# Shaping a nanobody against a helix of uridylate kinase

An exposed isoleucine sat at the centre of the site, a greasy side chain on a helix otherwise rich in polar and charged residues. It belonged to uridylate kinase from an unclassified Methylobacterium, the enzyme that phosphorylates UMP. All structures and effects described here came from computation, and none was measured in an experiment.

Target sequence: MTTILKIGGSLAADSDRRSALLADVAAGLHGRCVVVPGGGAYADAVRAAQIHEGFDDAEAHRRALAAMGRMAADFCSIEPRLARSPAPWAENIDTSWVWDPTNLQVGDPDIPETWDVTSDSLALWLALRMRAARCVLVKSADASSQEDADGLAQSGLMDAAFPAFAARYEGSIAIWGPTRNVTLRQRVVV

Starting nanobody: QVQLQESGGGLVQAGGSLRLSCATSTHIFILYFVAWFRQAPGKEREFVAVLLTDSDVTDYANSVKNRFTISRDNAKNTVYLQMNSLKPEDTAVYYCAAIHGGVRSVKNIERGNWGQGTQVTVSS

Computed backbone of the complex, before any changes:
């Protein structure tokens, strides 16, 4: 039973929370996990470089995948018991990994190459590909218990493509905030 | 629509300093970024510096790196360009540009969130 655990890169302001979550994963407290790193400051550097250099959104998306890969290396430095995998769907189901999505730069027909698709949507894409039982998105702000996926994207808590990926994924979806955890969808995957 | 107004330009000797201001009609946090561009006579408009409003991440053209600093004052809705060690090659009209935070593509920068510009002239 696999949990996809997306840990945002902007959790850098709460480094203790990030370190504790990674340690909990390494200790097995959330079962078998695949951690999805947000791009954080590395993705912001891509955004700034795009304004400077003028490359298109498809190139920006490809560079943002590498930014997530760089953050994956940082997560493994923070928690050395975890290792990176470019293809966690091919790894042993008893082992937890930090996903390095850089190889998606070659493209995938199910992944639009735009800023609408960032680590939130990629976490759901991975959850669908792995048939994960649960996808958890850790955010630096609390979600409203009254919002659905469309509301979360409209408010900016999730990326714009999140509702489309959530509609395709059949497992449970939860959002962990700093003070409140919200179940967006509760499902049992057999 | 975001309105932008530059100020602080003028004549300065080479090696001198100026600080440009870009006053915005809205809170800076509503914007995706604020950037400075410049245009010398007979040349295309070129990138100078950018500040992302969510993260304070910045980037600079290689020609101004380590001489220019972009910064902001949220209380005044103003973004600054501190220009040090000015060279005659820095002579241009300087423009600030911004995009609303609801738009996540730089394609829209060409469509009109620009100031009127401020002249900087660096004499030898």
């Amino acid at each position: 039973m696999t949990t996809i655990l997306k840990i945002g890169g902007s959790l850098a302001a709460d480094s203790d929370r990030r370190s504790a979550l990674l340690a909990d994963v390494a200790a097995g407290l959330h079962g078998r996990c695949v951690v999805v790193p947000g791009g954080g400051a590395y993705a912001d550097a891509v955004r700034a470089a795009q304004i400077h250099e003028g490359f298109d959104d498809a190139e920006a998306h490809r560079r943002a995948l590498a930014a997530m890969g760089r953050m994956a290396a940082d997560f493994c430095s923070i928690e050395p018991r975890l290792a990176r995998s470019p293809a966690p769907w091919a790894e042993n189901i008893d082992t937890s990994w930090v996903w390095d999505p850089t190889n998606l730069q070659v493209g995938d027909p199910d992944i639009p190459e735009t800023w609408d698709v960032t680590s939130d949507s990629l976490a759901l894409w991975l959850a669908l590909r792995m048939r994960a039982a649960r996808c958890v998105l850790v955010k630096s702000a609390d979600a409203s218990s009254q919002e659905d996926a469309d509301g979360l994207a409209q408010s900016g808590l999730m990326d714009a493509a999140f509702p489309a990926f959530a509609a395709r994924y059949e497992g449970s979806i939860a959002i962990w905030g700093p003070t409140r955890n919200v179940t967006l969808r509760q499902r049992v995957v057999v | 629509q975001v309105q932008l107004q530059e100020s602080g330009g003028g004549l300065v000797q080479a090696g001198g300093s100026l600080r440009l201001s870009c006053a915005t009609s809205t809170h800076i946090f509503i914007l995706y970024f604020v950037a400075w561009f410049r245009q010398a006579p007979g040349k295309e408009r070129e990138f100078v510096a950018v500040l992302l409003t969510d993260s304070d991440v910045t980037d600079y053209a290689n020609s101004v790196k380590n001489r220019f600093t972009i910064s902001r004052d949220n209380a005044k809705n103003t973004v600054y360009l501190q220009m040090n060690s000015l060279k005659p090659e820095d002579t241009a009209v300087y423009y600030c540009a911004a995009i609303h935070g609801g738009v996540r593509s730089v394609k829209n920068i060409e469509r009109g969130n620009w100031g009127q510009g401020t002249q900087v002239t660096v004499s030898s």

Numbering ran sequentially along each chain, without an antibody scheme. Initially the binder's Phe33, Phe47, Val50 and Val106 surrounded that isoleucine, Ile51. CDR2 lay along target Asp44, Ala48 and His52, while target Arg47 made a hydrogen bond with binder Tyr32 and sat close to binder Arg104.

## CDR2 and the helix face

The first design carried V50Y/V57I. Binder Val50 had rested on target Ala48 and Ile51, and Val57 on target Asp44. Predicted binding was about unchanged, and the starting nanobody remained the running best. In a shifted pose, the tyrosine touched Ile51 and hydrogen-bonded to target His52, while the new isoleucine met Ala48. Gains and losses elsewhere may have cancelled out.

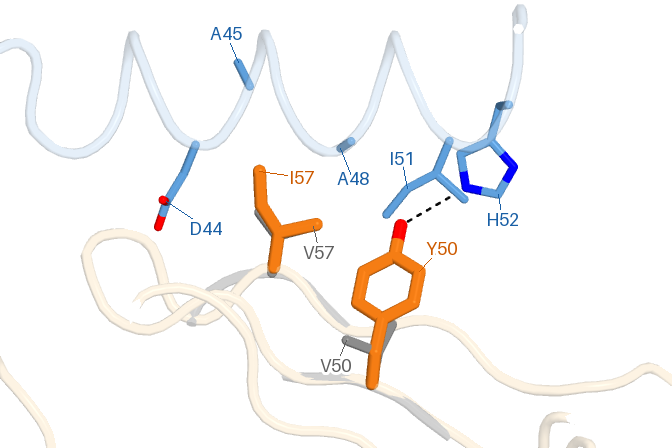
V50Y/V57I beside target Asp44, Ala48, Ile51 and His52, with old side chains gray, new ones orange and target residues blue. Throughout, dashed lines are the polar contacts of just the one model drawn; the text goes by what most predictions agree on, which may be fewer bonds.

In F33L/L52F/V103R, binder Phe33 had touched target Ile51, Leu52 had spanned target Asp44, Arg47 and Ala48, and Val103 had lacked a steady partner. This was a comparable predicted binder and was not kept. The pose shifted: Leu33 lost contact, Phe52 retained the leucine's partners, and Arg103 formed a salt bridge with target Asp116. The ion pair may have offset the lost packing.

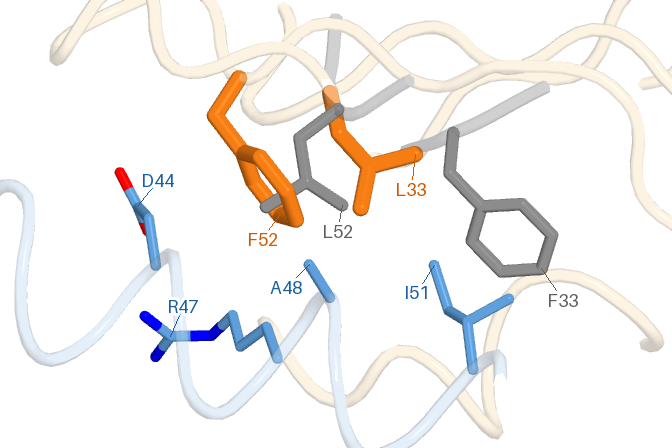
L52F and F33L with target Asp44, Arg47, Ala48 and Ile51.

V57K/R104Y/S105Y replaced the valine on target Asp44, the arginine near target Arg47 and a serine that grazed target Asp57. The design was predicted to bind much more weakly than the start. It could not be placed reliably on the target, so no contacts were available to explain the loss.

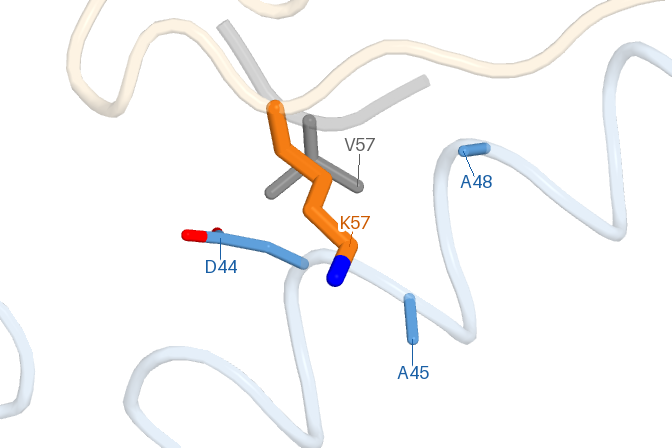
V57K with target Asp44, Ala45 and Ala48.

D59E/S105A changed the same serine along with binder Asp59, which had lain against target Ala48 and His52 and hydrogen-bonded to the latter. It was a far poorer predicted binder. Glu59 still bonded to His52 and now touched target Ile51, but the nanobody sat differently. Perhaps the longer side chain could not make that bond from the original position.

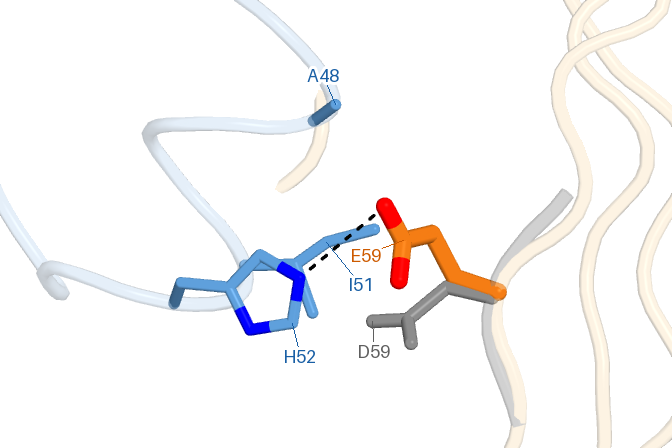
D59E with target Ala48, Ile51 and His52.

## CDR3 and the surface around target Arg47

V103R/R104F replaced the binder's unengaged Val103 and its Arg104, whose positive charge had faced that of target Arg47. The design was predicted to bind more tightly and became the running best. Arg103 formed a salt bridge with target Asp116, and Phe104 settled against target Arg47, Ile51 and Trp115. Binder Val106 traded its packing for a backbone hydrogen bond with target Asp57, and binder Ile109 reached Ile51.

An aromatic ring can lie against arginine and tryptophan without charge repulsion, which probably suited this patch. V103R had appeared earlier without a net gain, hinting that the phenylalanine mattered, but neither swap was tested alone.

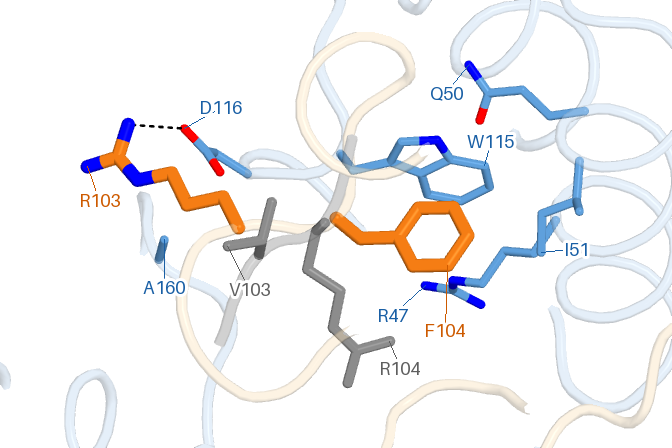
V103R/R104F with target Arg47, Ile51, Trp115 and Asp116.

On that new background, F33S/F104L removed the ring on target Ile51 and the ring among target Arg47, Ile51 and Trp115. The result was a poorer predicted binder. The pose changed, with Ser33 making no lasting contact and Leu104 reaching only Ile51. Reduced hydrophobic cover was a likely cause.

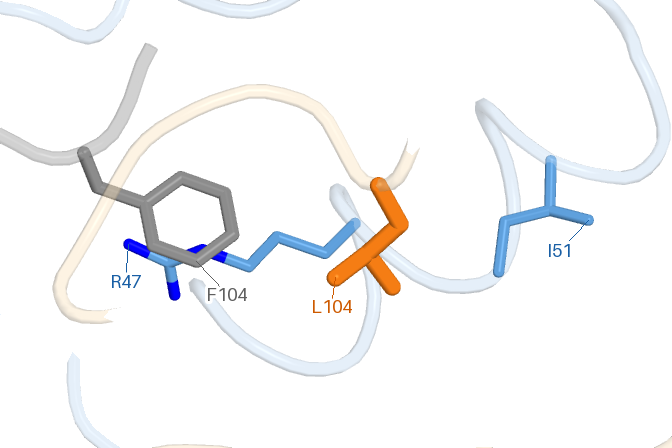
F104L with target Arg47 and Ile51.

Next came A35F/D59T/S105E. Binder Ala35 had brushed target Ile51, Asp59 had bonded to target His52, and Ser105 had skimmed target Asp57 and Trp115. This design was predicted to bind far more weakly than the running best. No dependable pose emerged, so crowding by the ring, a lost hydrogen bond and repulsion from Asp57 all remained guesses.

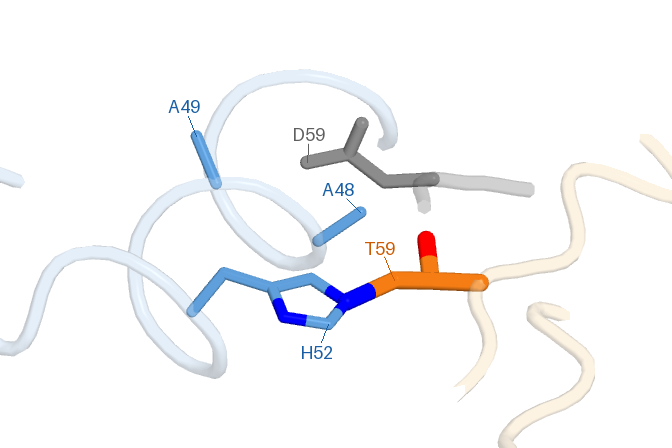
D59T with target Ala48, Ala49 and His52.

S55R/F104Y/V106S altered a serine hydrogen-bonded to target Asp44, the phenylalanine on target Arg47, Ile51 and Trp115, and the valine with a backbone bond to target Asp57. It was predicted to bind more weakly. Binder Arg55 paired with Asp44 but also approached the like charge of Arg47. Tyr104 kept only Trp115, while Ser106 preserved the backbone bond and touched target Asp56. Repulsion and poorer ring packing may have outweighed the new salt bridge.

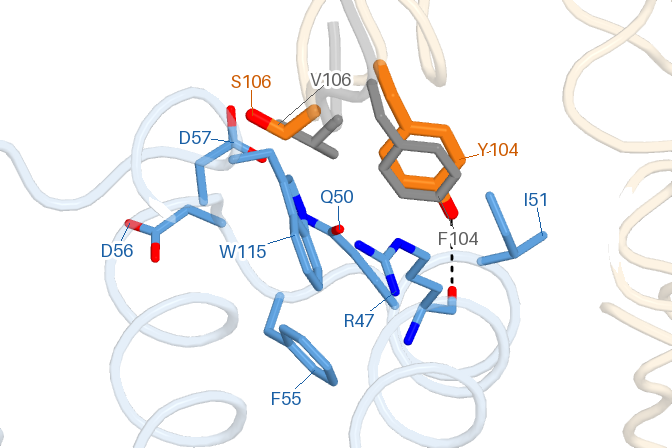
F104Y and V106S with target Arg47, Ile51, Asp56, Asp57 and Trp115.

F104L/V106N again changed that phenylalanine and the valine bonded to target Asp57. A much poorer predicted binder resulted. Leu104 only grazed target Arg47 and Trp115, and Asn106 scarcely reached Asp57. Binder Ser55 also lost its bond to target Asp44, and binder Arg103 its salt bridge, suggesting that the fit of this stretch of CDR3 supported contacts farther away.

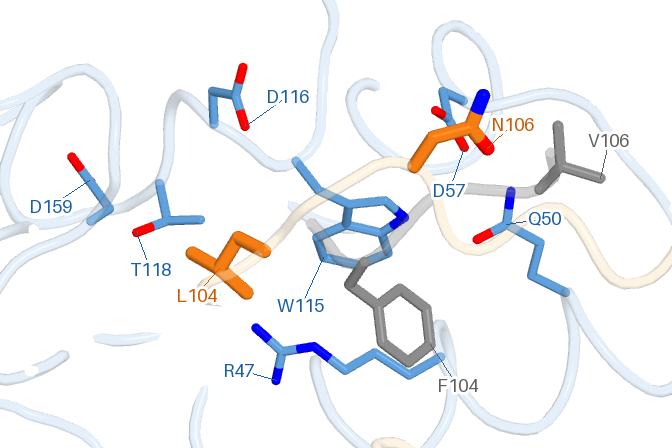
F104L/V106N with target Arg47, Gln50, Asp57 and Trp115.

## CDR2 over target Asp44 and Ala48

In V50L/S55H/R103K, binder Val50 had covered target Ala48 and Ile51, Ser55 had bonded to target Asp44, and Arg103 had paired with target Asp116. The design was predicted to bind much more weakly and had no trustworthy placement. Larger side chains may have crowded the helix, although the lysine could also have been responsible.

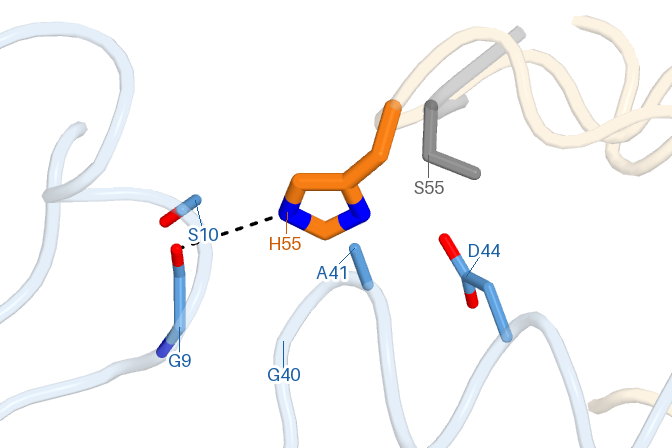
S55H with target Ser10, Gly40, Ala41 and Asp44.

L52A/V57N/S105I exchanged the leucine then on target Arg47 and Ala48, the valine on target Ala41 and Asp44, and the serine at the edge of target Asp57 and Trp115. This was a far poorer predicted binder. Its pose was too uncertain to read, though stripping nonpolar surface from CDR2 was a plausible cost.

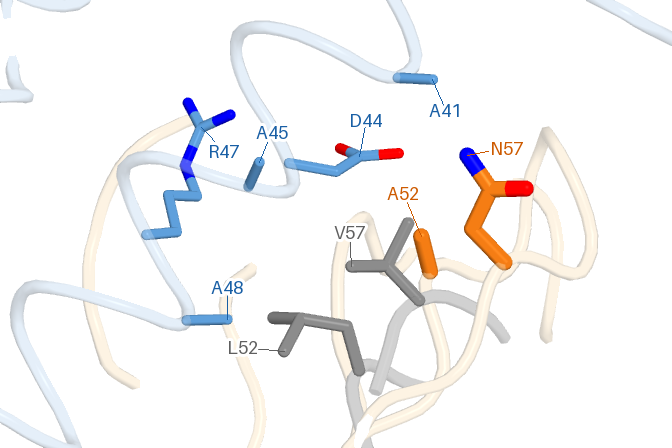
L52A and V57N with target Ala41, Asp44, Arg47 and Ala48.

V50F/L52Q/V106N changed the binder's valine and leucine that together covered target Arg47, Ala48 and Ile51, plus the valine bonded to target Asp57. It was predicted to bind far more weakly, leaving V103R/R104F as the running best. Without a credible pose, the blame could not be divided among the swaps.

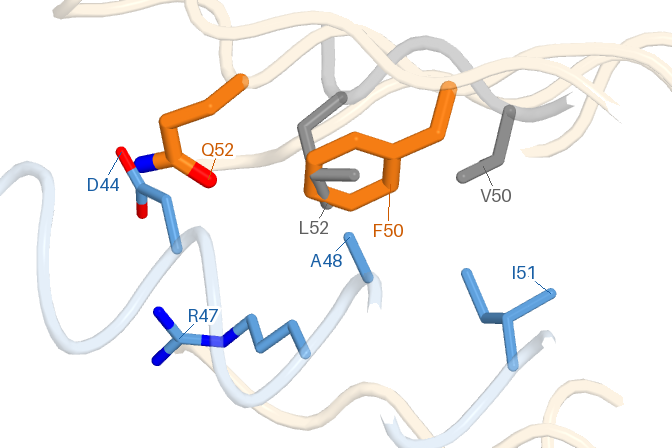
V50F and L52Q with target Asp44, Arg47, Ala48 and Ile51.

## The flanks of CDR3 and CDR2

In H100R/V106A/G112A, binder His100 and Gly112 had made no steady target contact, while Val106 had held the backbone bond with target Asp57. The design was a better predicted binder and became the running best. Ala106 kept that bond, and Arg100 and Ala112 still had no regular partners. Binder Arg103 gained packing against target Ala160, while CDR2 lost a little against the helix. These contacts did not clearly explain the gain, which might have come from a change in the shape or stiffness of CDR3.

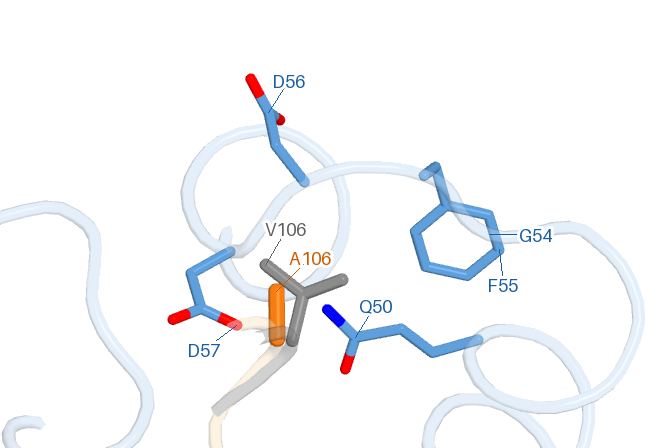
V106A with target Gln50, Phe55, Asp56 and Asp57.

D59G/R103L was built on that design, in which binder Asp59 touched target Ala48 and bonded to target His52. Binder Arg103 now lay on target Ala160 and hydrogen-bonded to the backbone of target Ala153. The variant was predicted to bind much more weakly, and no reliable pose was found. Neither replacement could offer a side-chain hydrogen bond, so polar anchors at both ends of the interface were probably lost.

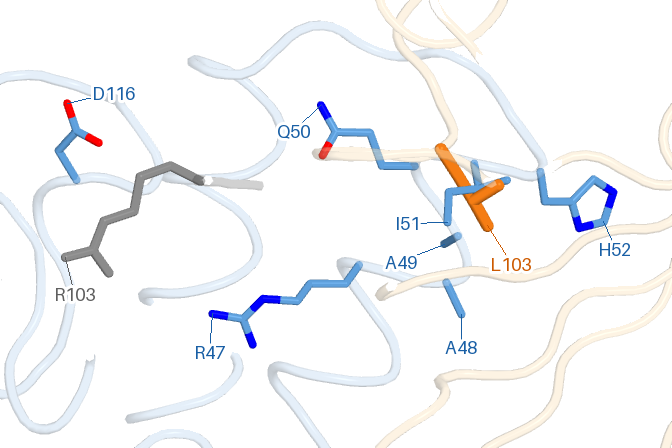
R103L shown with target Arg47, Ile51, His52 and Asp116.

L52F/D54E replaced the leucine on target Asp44 and Ala48 and an aspartate without a steady partner. It was a far poorer predicted binder than the running best. Phe52 added target Arg47 to the leucine's contacts, and Glu54 reached target Ser10. However, the pose shifted, pulling binder Phe33 and Val50 off target Ile51. Contacts at the rim apparently did not repay those lost at the centre.

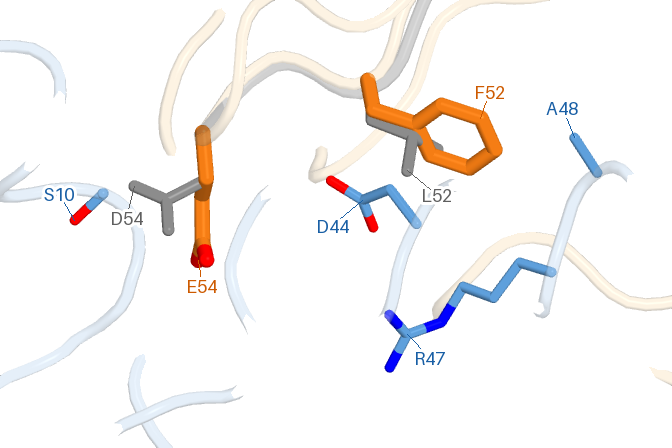
L52F/D54E with target Ser10, Asp44, Arg47 and Ala48.

L52F/S55T combined the same leucine swap with a change to the serine bonded to target Asp44. It too was predicted to bind much more weakly. Thr55 kept the bond and touched target Gly40 and Ala41, but binder Phe33 and Val50 again left target Ile51. Every design containing L52F shifted and separated Val50 from target Ala48, suggesting that the ring levered CDR2 away. The earlier F33L/L52F/V103R had nevertheless held level, so any cost seemed to depend on the accompanying residues.

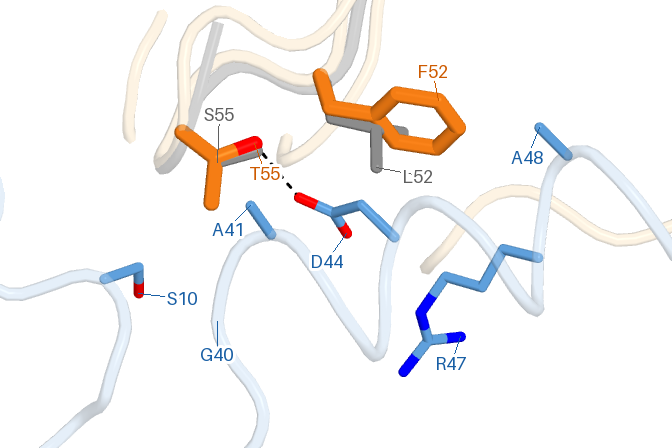
L52F/S55T with target Gly40, Ala41, Asp44, Arg47 and Ala48.

## The whole interface

The best design overall carried H100R/V103R/R104F/V106A/G112A, all in CDR3. It was predicted to bind more tightly than the start, and its modelled interface was of moderate confidence.

Final nanobody: QVQLQESGGGLVQAGGSLRLSCATSTHIFILYFVAWFRQAPGKEREFVAVLLTDSDVTDYANSVKNRFTISRDNAKNTVYLQMNSLKPEDTAVYYCAAIRGGRFSAKNIERANWGQGTQVTVSS

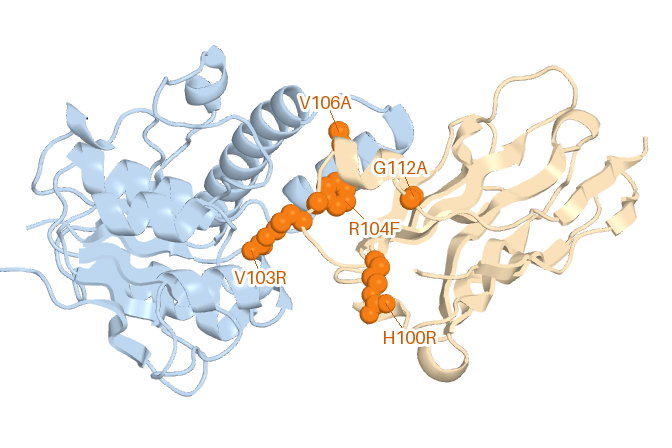
The final complex, with the target pale blue, the binder pale orange and side chains that differ from the start as orange spheres.

The predictions favored a hydrophobic collar around target Ile51, supplied by binder Phe33, Phe47, Val50, Phe104 and Ile109. Compact aliphatic side chains at binder positions 50, 52 and 57 suited the close approach to target Asp44 and Ala48. Short polar residues secured that helix face, with binder Ser55 bonding to target Asp44 and binder Asp59 to target His52.

In CDR3, the favored designs had phenylalanine at 104, against target Arg47, Ile51 and Trp115, and arginine at 103, able to reach target Asp116 or the backbone of target Ala153. Alanine sufficed at 106, where the link to target Asp57 was a backbone bond.

The predictions argued against positive charge beside target Arg47, leucine or tyrosine in place of binder Phe104, replacing binder Asp59, and CDR2 bulk that lifted the collar off target Ile51. Because every design combined swaps, these preferences were inferred from patterns and were not established for any single residue.